# Designing a minibinder for a Pcc1-like subunit

The binder covers an exposed strand edge and the neighbouring helical face of its target, the KEOPS complex Pcc1-like subunit from Ignisphaera aggregans. One strand of this 76-residue minibinder pairs with that edge, while its first helix lies across the face.

Target: MSYKDYQVEITLCYENEYEKLLLNIIEKSLKAEAINPINSTRAKIELTKIEKCLKIYEEADSLSHIRAITNSYLYLIYTIQKTIDTINNIKQH

Starting design: MKKKKDKYEAIMDFILKKMKMSIEVIGKEDIVEFLYELMKMADNYGFKFIETEPDGLGKMNKEELEKYVKEYRKKQ

A model of the two together, with the target as the first chain:
């Protein structure tokens, strides 16, 4: 597999049970999106779990592609975190 | 693959409320605009920026980086 001109790796690591739950949900959501990538021939996405960390590797042949992919994943992570935070705050009573 | 001077390489660290996130970026010289976009995305999503590697970029705060990119764009 040849390297593309642009590469991004996002690493998320948990240190407690709340973060572990959050990371599991993030991983499952990203796996569903990675199965159906819009531009699979111009971009490659790999998910790897190592110990307490999830690594999201992205590569693309242009700045605009790697930017779009990264923004999509960060937005998804943000959305999941916000949703779980809202649920968790309700449950903390 | 060797991480020498044939590409720009940077690592940006953020805090997502309770979870640490690290983003490693490798690309051509125009990657500086991507680093700025990462800081904008982080601000929009409430991710708190910590630092970058290499030191040159890590010494800029959000406002300085925005100014740097704005001036870079004007010259292009």
């Amino acid at each position: 597999m040849s390297y593309k001109d642009y590469q991004v790796e996002i690493t998320l690591c948990y240190e407690n049970e709340y973060e572990k739950l959050l990371l599991n949900i993030i991983e499952k959501s990203l796996k569903a999106e990675a199965i159906n990538p819009i531009n699979s021939t111009r971009a490659k996405i790999e998910l790897t779990k190592i110990e307490k960390c999830l690594k999201i590797y992205e590569e693309a042949d242009s700045l605009s592609h790697i930017r779009a992919i990264t923004n999509s994943y960060l937005y998804l992570i943000y959305t999941i975190q916000k949703t779980i935070d809202t649920i968790n705050n309700i449950k903390q009573h | 693959m060797k991480k020498k001077k044939d590409k720009y390489e940077a690592i940006m660290d953020f805090i997502l409320k309770k979870m640490k996130m690290s983003i490693e970026v490798i690309g051509k010289e125009d990657i500086v605009e991507f680093l700025y976009e990462l800081m904008k995305m982080a601000d929009n999503y409430g991710f708190k920026f910590i630092e970058t590697e290499p030191d040159g970029l890590g010494k800029m705060n959000k406002e300085e980086l925005e100014k740097y990119v704005k001036e870079y764009r004007k010259k292009q």

All structures and outcomes here are computed predictions rather than measurements. Each mutant is made from, and compared with, the working design, the best so far. Mutated positions always belong to the binder.

## The strands and adjoining helix

Q: Are L to K at position 16 and S to N at position 22 a help, a hindrance, or neither?

A: A large predicted hindrance. Originally, these positions make backbone hydrogen bonds to target Q81 and T11, respectively. The mutant cannot be placed reliably, and neither mutation can be blamed alone.

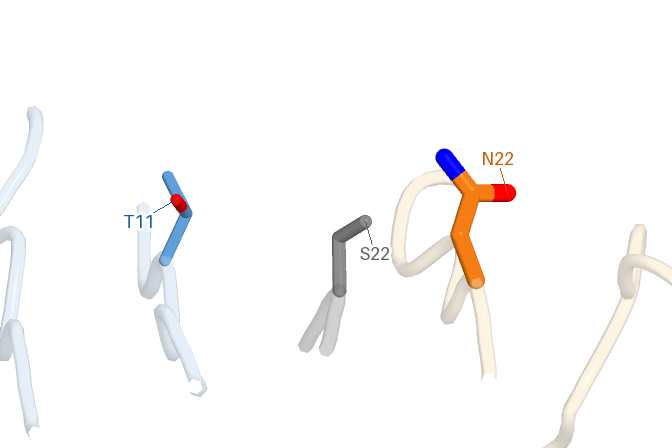
S to N at position 22 beside target T11, overlaid on the earlier pose, with the old side chain gray, the new orange and target residues blue. Here and below, any dashes link polar atoms that lie close in one sampled model; only those that persist from model to model count as bonds in the text.

Q: Is the mutant with L to K at position 38 predicted to bind better?

A: No, predicted far worse. Leucine grazes target T70 and L74. Lysine meets T70 and hydrogen-bonds to target N71, but approaches target R67, so repulsion between positive charges may outweigh that bond.

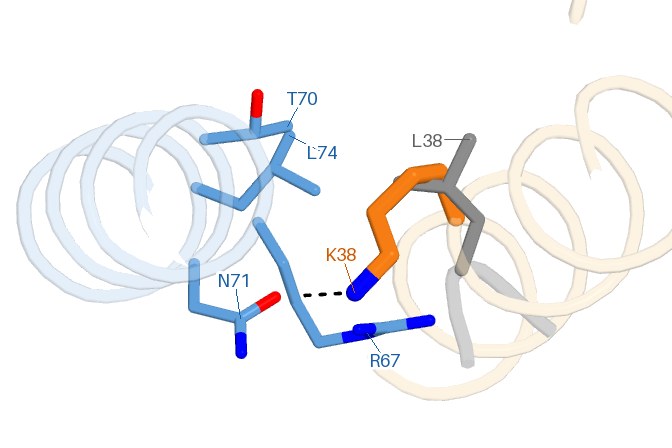
L to K at position 38, with target R67, T70, N71 and L74.

Q: Do K to L at position 20 and I to N at position 31 favour or disfavour binding?

A: They strongly disfavour predicted binding. Position 20 goes from glancing contact to a backbone bond with target C13, but position 31 leaves target Y6 and the binder shifts. Lost hydrophobic packing may contribute.

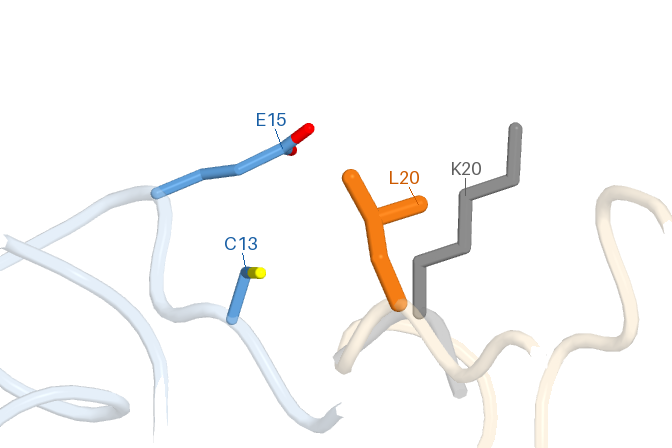
K to L at position 20, with target C13 and E15.

## The helical face

Q: Are M to L at position 21 and Y to W at position 45 likely to reinforce the interaction?

A: No, likely severely undermined. Methionine nestles against target I10, L12 and L74; tyrosine hydrogen-bonds to target N71 and covers L74, Y75 and Y78. No dependable pose remains, perhaps because branching or bulk fits poorly.

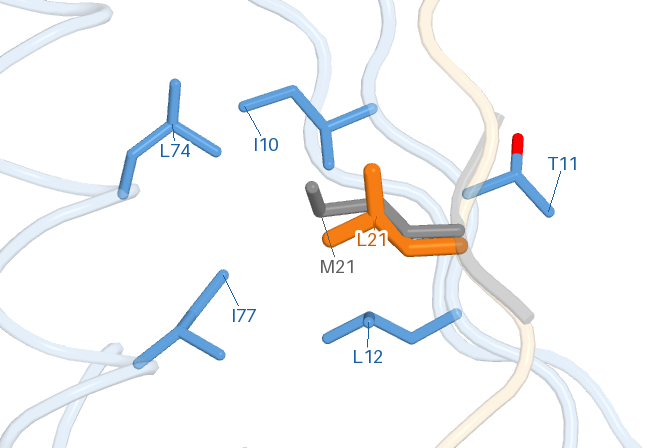
M to L at position 21, with target I10, L12 and L74.

Q: How does Y to H at position 45 affect the bound state?

A: Its predicted stability is about unaltered. Histidine keeps none of tyrosine's steady contacts, but binder I11 and F14 now reach target Y78, possibly compensating. The working design keeps tyrosine.

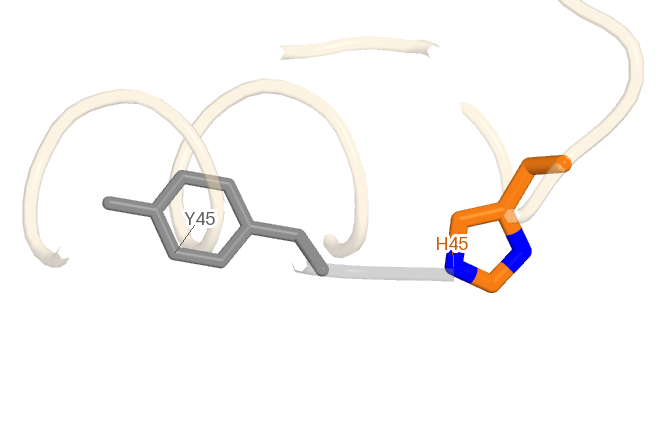
Y to H at position 45.

Q: With E to I at position 37 and F to M at position 47, should we expect improvement?

A: No, expect a decline. Glutamate brushes target R67, and phenylalanine rests on target L74 and Y78. Neither replacement holds a steady contact, and losing the ring may be the cost.

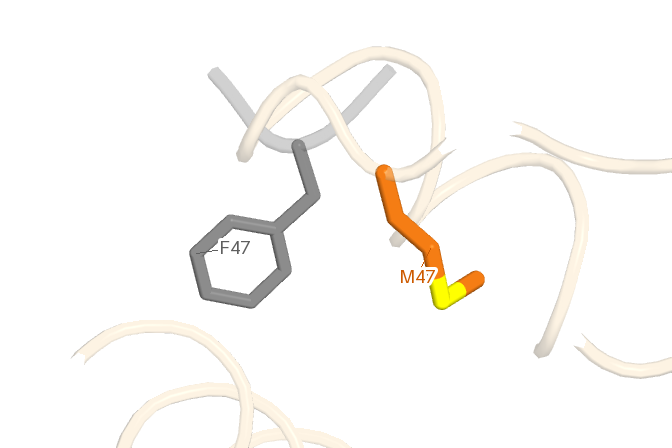
F to M at position 47.

Q: What is the verdict on L to E at position 16 with F to Y at position 34: help, hindrance, or neither?

A: A major predicted hindrance. Leucine's backbone bonds to target Q81, and phenylalanine sits among target V8, L63, R67 and T70. The double mutant has no convincing placement.

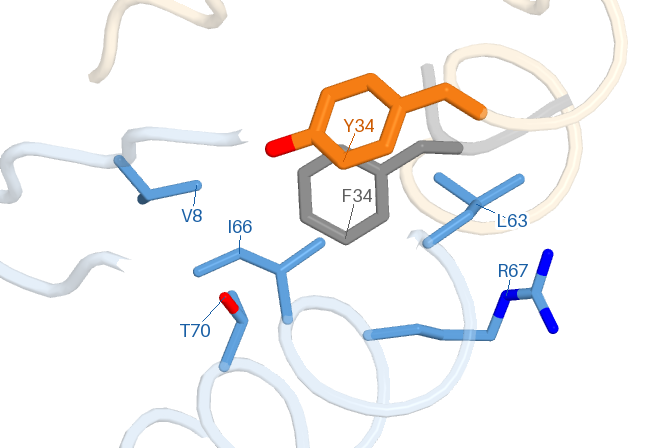
F to Y at position 34, with target V8, L63, R67 and T70.

Q: Is F to Y at position 34 alone predicted to bind better?

A: No, predicted far worse. One added hydroxyl suffices to leave the pose uncertain, suggesting that the pocket by target V8 and L63 resists polar groups.

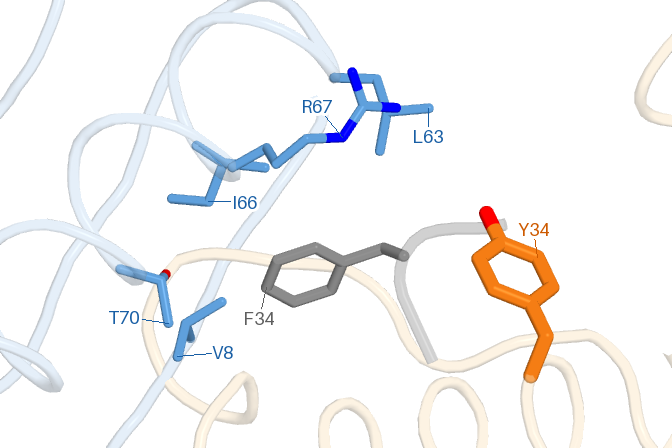
F to Y at position 34, amid target V8, L63, I66, R67 and T70.

## The paired strand, loops and helix pocket

Q: Do K to Q at position 18 and S to I at position 22 favour or disfavour binding?

A: They strongly favour predicted binding, and both enter the working design. Position 18 loosens its contact with target Y18, while position 22 keeps its backbone bond to target T11. Binder F34 and F47 gain target I66 and I77, respectively. Isoleucine's preference for strands may help, though the mutations are not separated here.

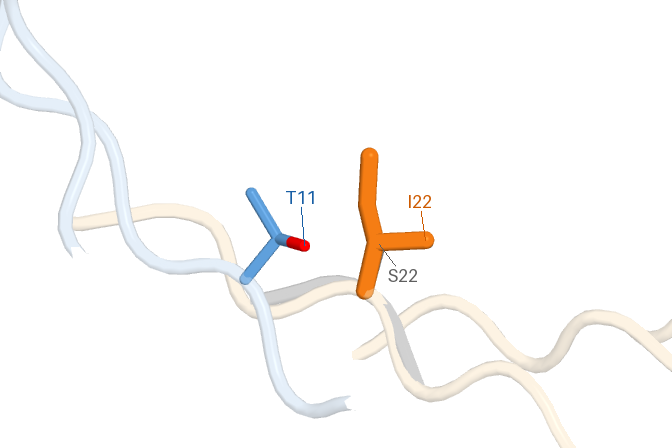
S to I at position 22, with target T11.

Q: Is M to L at position 60 likely to reinforce the interaction?

A: No, likely greatly undermined. This loop methionine has no lasting target contact, yet the mutant lacks a reliable pose. The contacts do not explain why.

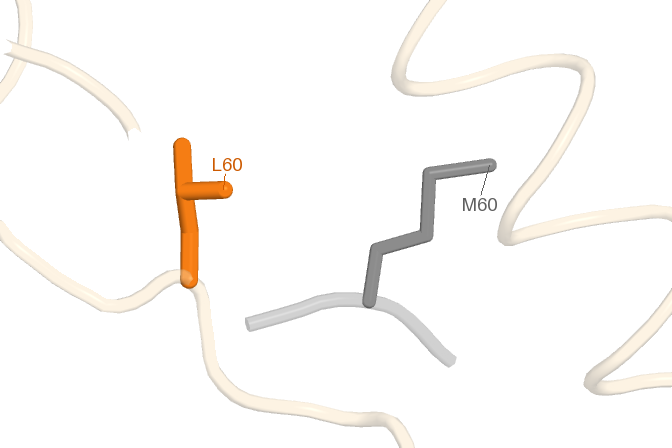
M to L at position 60.

Q: How do I to S at position 26 and F to E at position 34 affect the bound state?

A: The modelled state is heavily destabilised. Isoleucine's backbone pairs with target Q7, and phenylalanine contacts target V8, L63, I66 and R67. Placement becomes uncertain, plausibly because charge enters a largely hydrophobic pocket, although serine may contribute.

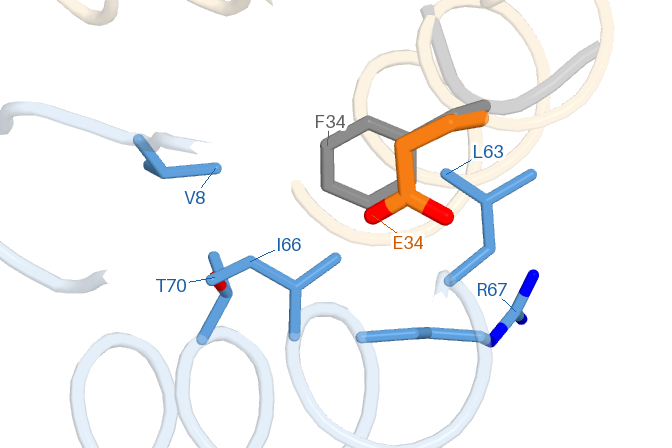
F to E at position 34, with target V8, L63, I66 and R67.

Q: If we introduce I to T at position 22, should we expect improvement?

A: No, expect a steep decline. The backbone bond to target T11 survives, but binder K17 loses its salt bridge to target D85, and binder F34 leaves target V8. Threonine also branches near the backbone, so isoleucine's hydrophobic bulk probably matters.

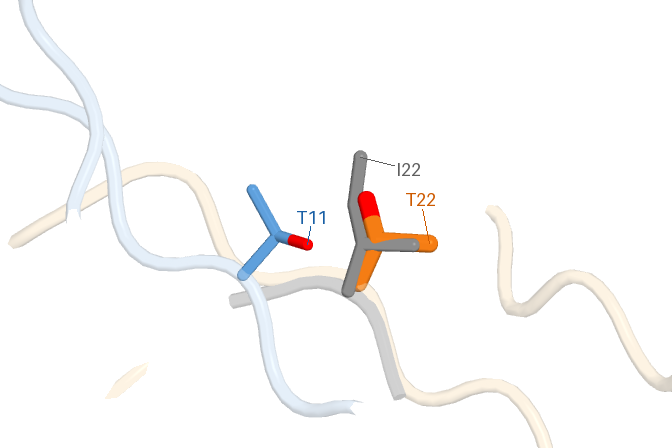
I to T at position 22, with target T11.

Q: Are E to Q at position 24 and E to V at position 29 a help, a hindrance, or neither?

A: A large predicted hindrance. Binder E24 pairs its backbone with target E9 despite their like charges, while binder E29 has no steady partner. Removing repulsion sounds useful, yet no dependable pose results, which the contacts leave unexplained.

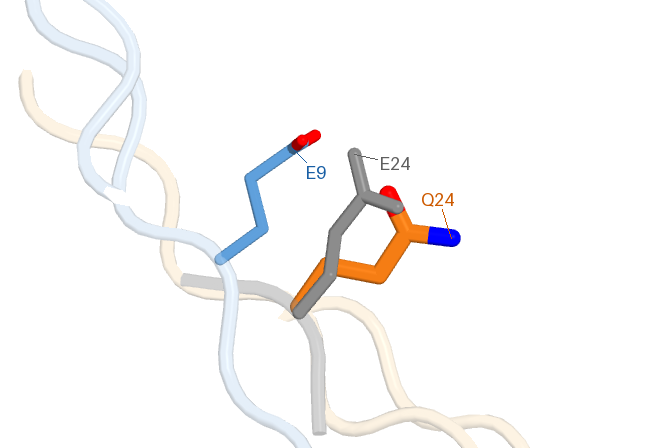
E to Q at position 24, with target E9.

Q: In the current working design, is F to Y at position 34 predicted to bind better?

A: No, predicted far worse. Phenylalanine here also touches target I66, and tyrosine again leaves the placement uncertain, consistent with a pocket preferring a nonpolar ring.

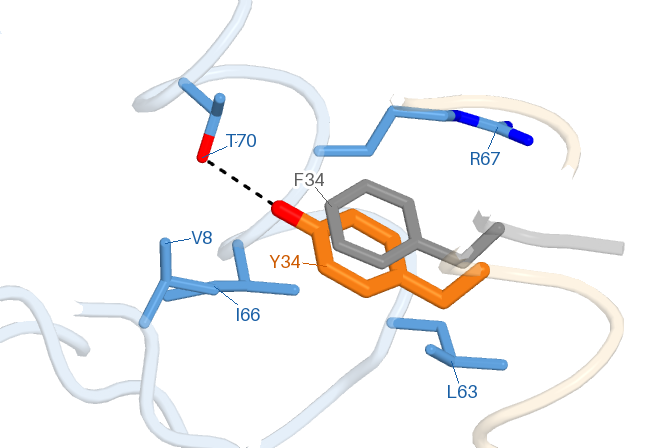
F to Y at position 34, with target V8, L63, I66 and R67.

Q: Do K to E at position 20 and I to A at position 22 favour or disfavour binding?

A: They strongly disfavour predicted binding. Lysine skims target T11, L12 and C13, and isoleucine pairs with T11. The mutant finds no settled pose; charge reversal or lost bulk could be responsible.

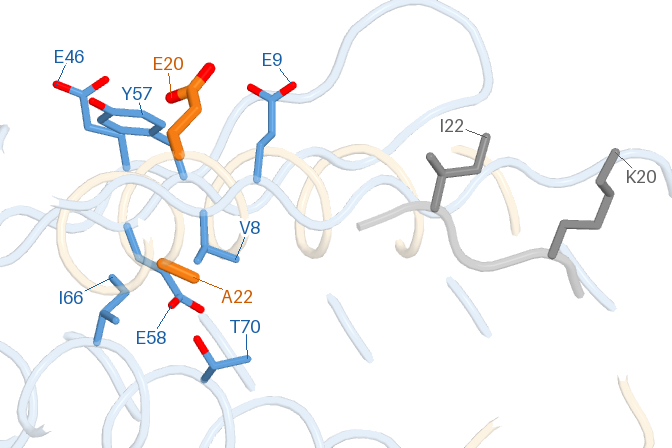
K to E at position 20 and I to A at position 22, with target residues including V8, E9, I66 and T70.

## The rim of the interface

Q: Is Y to V at position 45 likely to reinforce the interaction?

A: No, likely badly undermined, with no reliable pose. Valine probably cannot span target N71, L74, Y75 and Y78 as tyrosine does. Since histidine is tolerated without those contacts, a modestly sized ring may matter more.

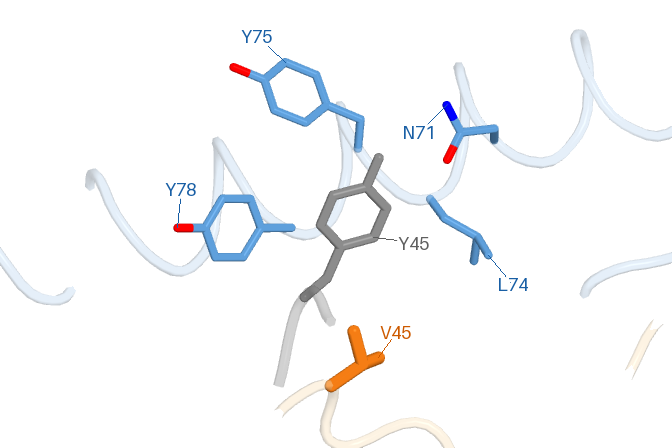
Y to V at position 45, with target N71, L74, Y75 and Y78.

Q: How does D to E at position 30 affect the bound state?

A: The modelled state is sharply destabilised. Aspartate lies against target L63, whereas glutamate leaves the pose unresolved. The charge is unchanged, so extra length may disturb this early turn of the binder's helix.

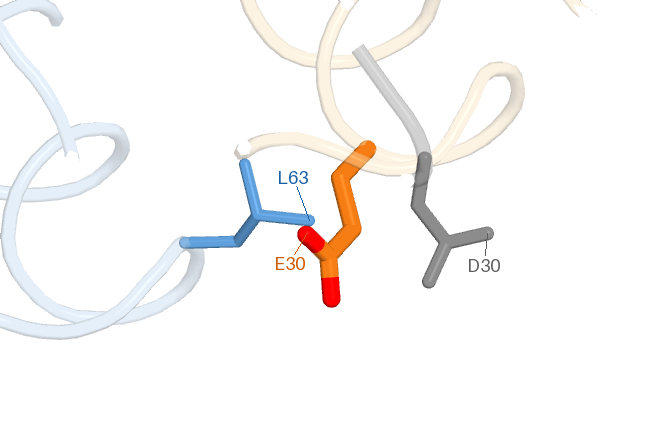
D to E at position 30, with target L63.

Q: If we introduce Q to D at position 18, should we expect improvement?

A: Yes, improvement expected, and the mutation is kept. Glutamine grazes target Y18 and E19, aspartate only E19. Binder M19 trades target L22 for L23, and binder F34 loses target I66. These contacts offer no clear explanation; aspartate may suit the loop's shape.

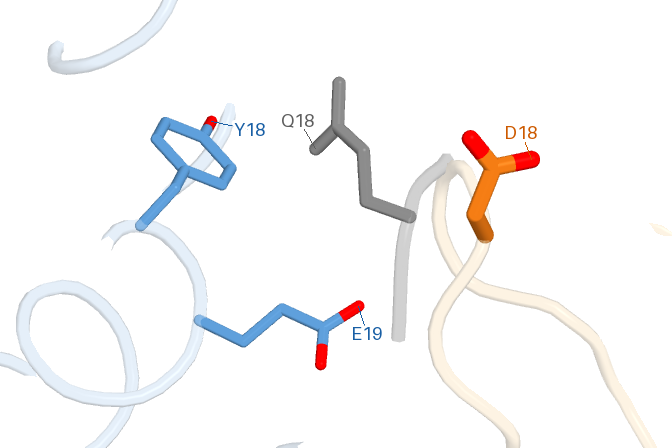
Q to D at position 18, with target Y18 and E19.

## What this target wants

The best design carries K to D at position 18 and S to I at position 22. It is predicted to bind far better than the start, with a confidently modelled interface.

Final design: MKKKKDKYEAIMDFILKDMKMIIEVIGKEDIVEFLYELMKMADNYGFKFIETEPDGLGKMNKEELEKYVKEYRKKQ

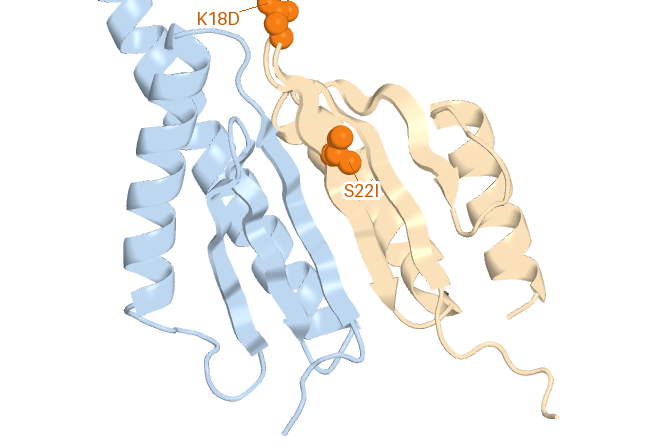
The final complex, with the target pale blue, the binder pale orange and the changed side chains as orange spheres.

The predictions favour a binder strand whose positions 22, 24 and 26 pair with target T11, E9 and Q7, with hydrophobic M19, M21, I23 and V25 packing alongside. They prefer isoleucine at 22 and aspartate at 18.

On the helical face, they favour phenylalanine at binder positions 34 and 47, tyrosine or histidine at 45, and a short aspartate at 30. Binder K17 and E37 form salt bridges with target D85 and R67, respectively.

They disfavour polar groups at 34, lysine at 38, threonine at 22, valine at 45 and glutamate at 30. Even a conservative change without direct target contact, M to L at position 60, carries a large predicted cost.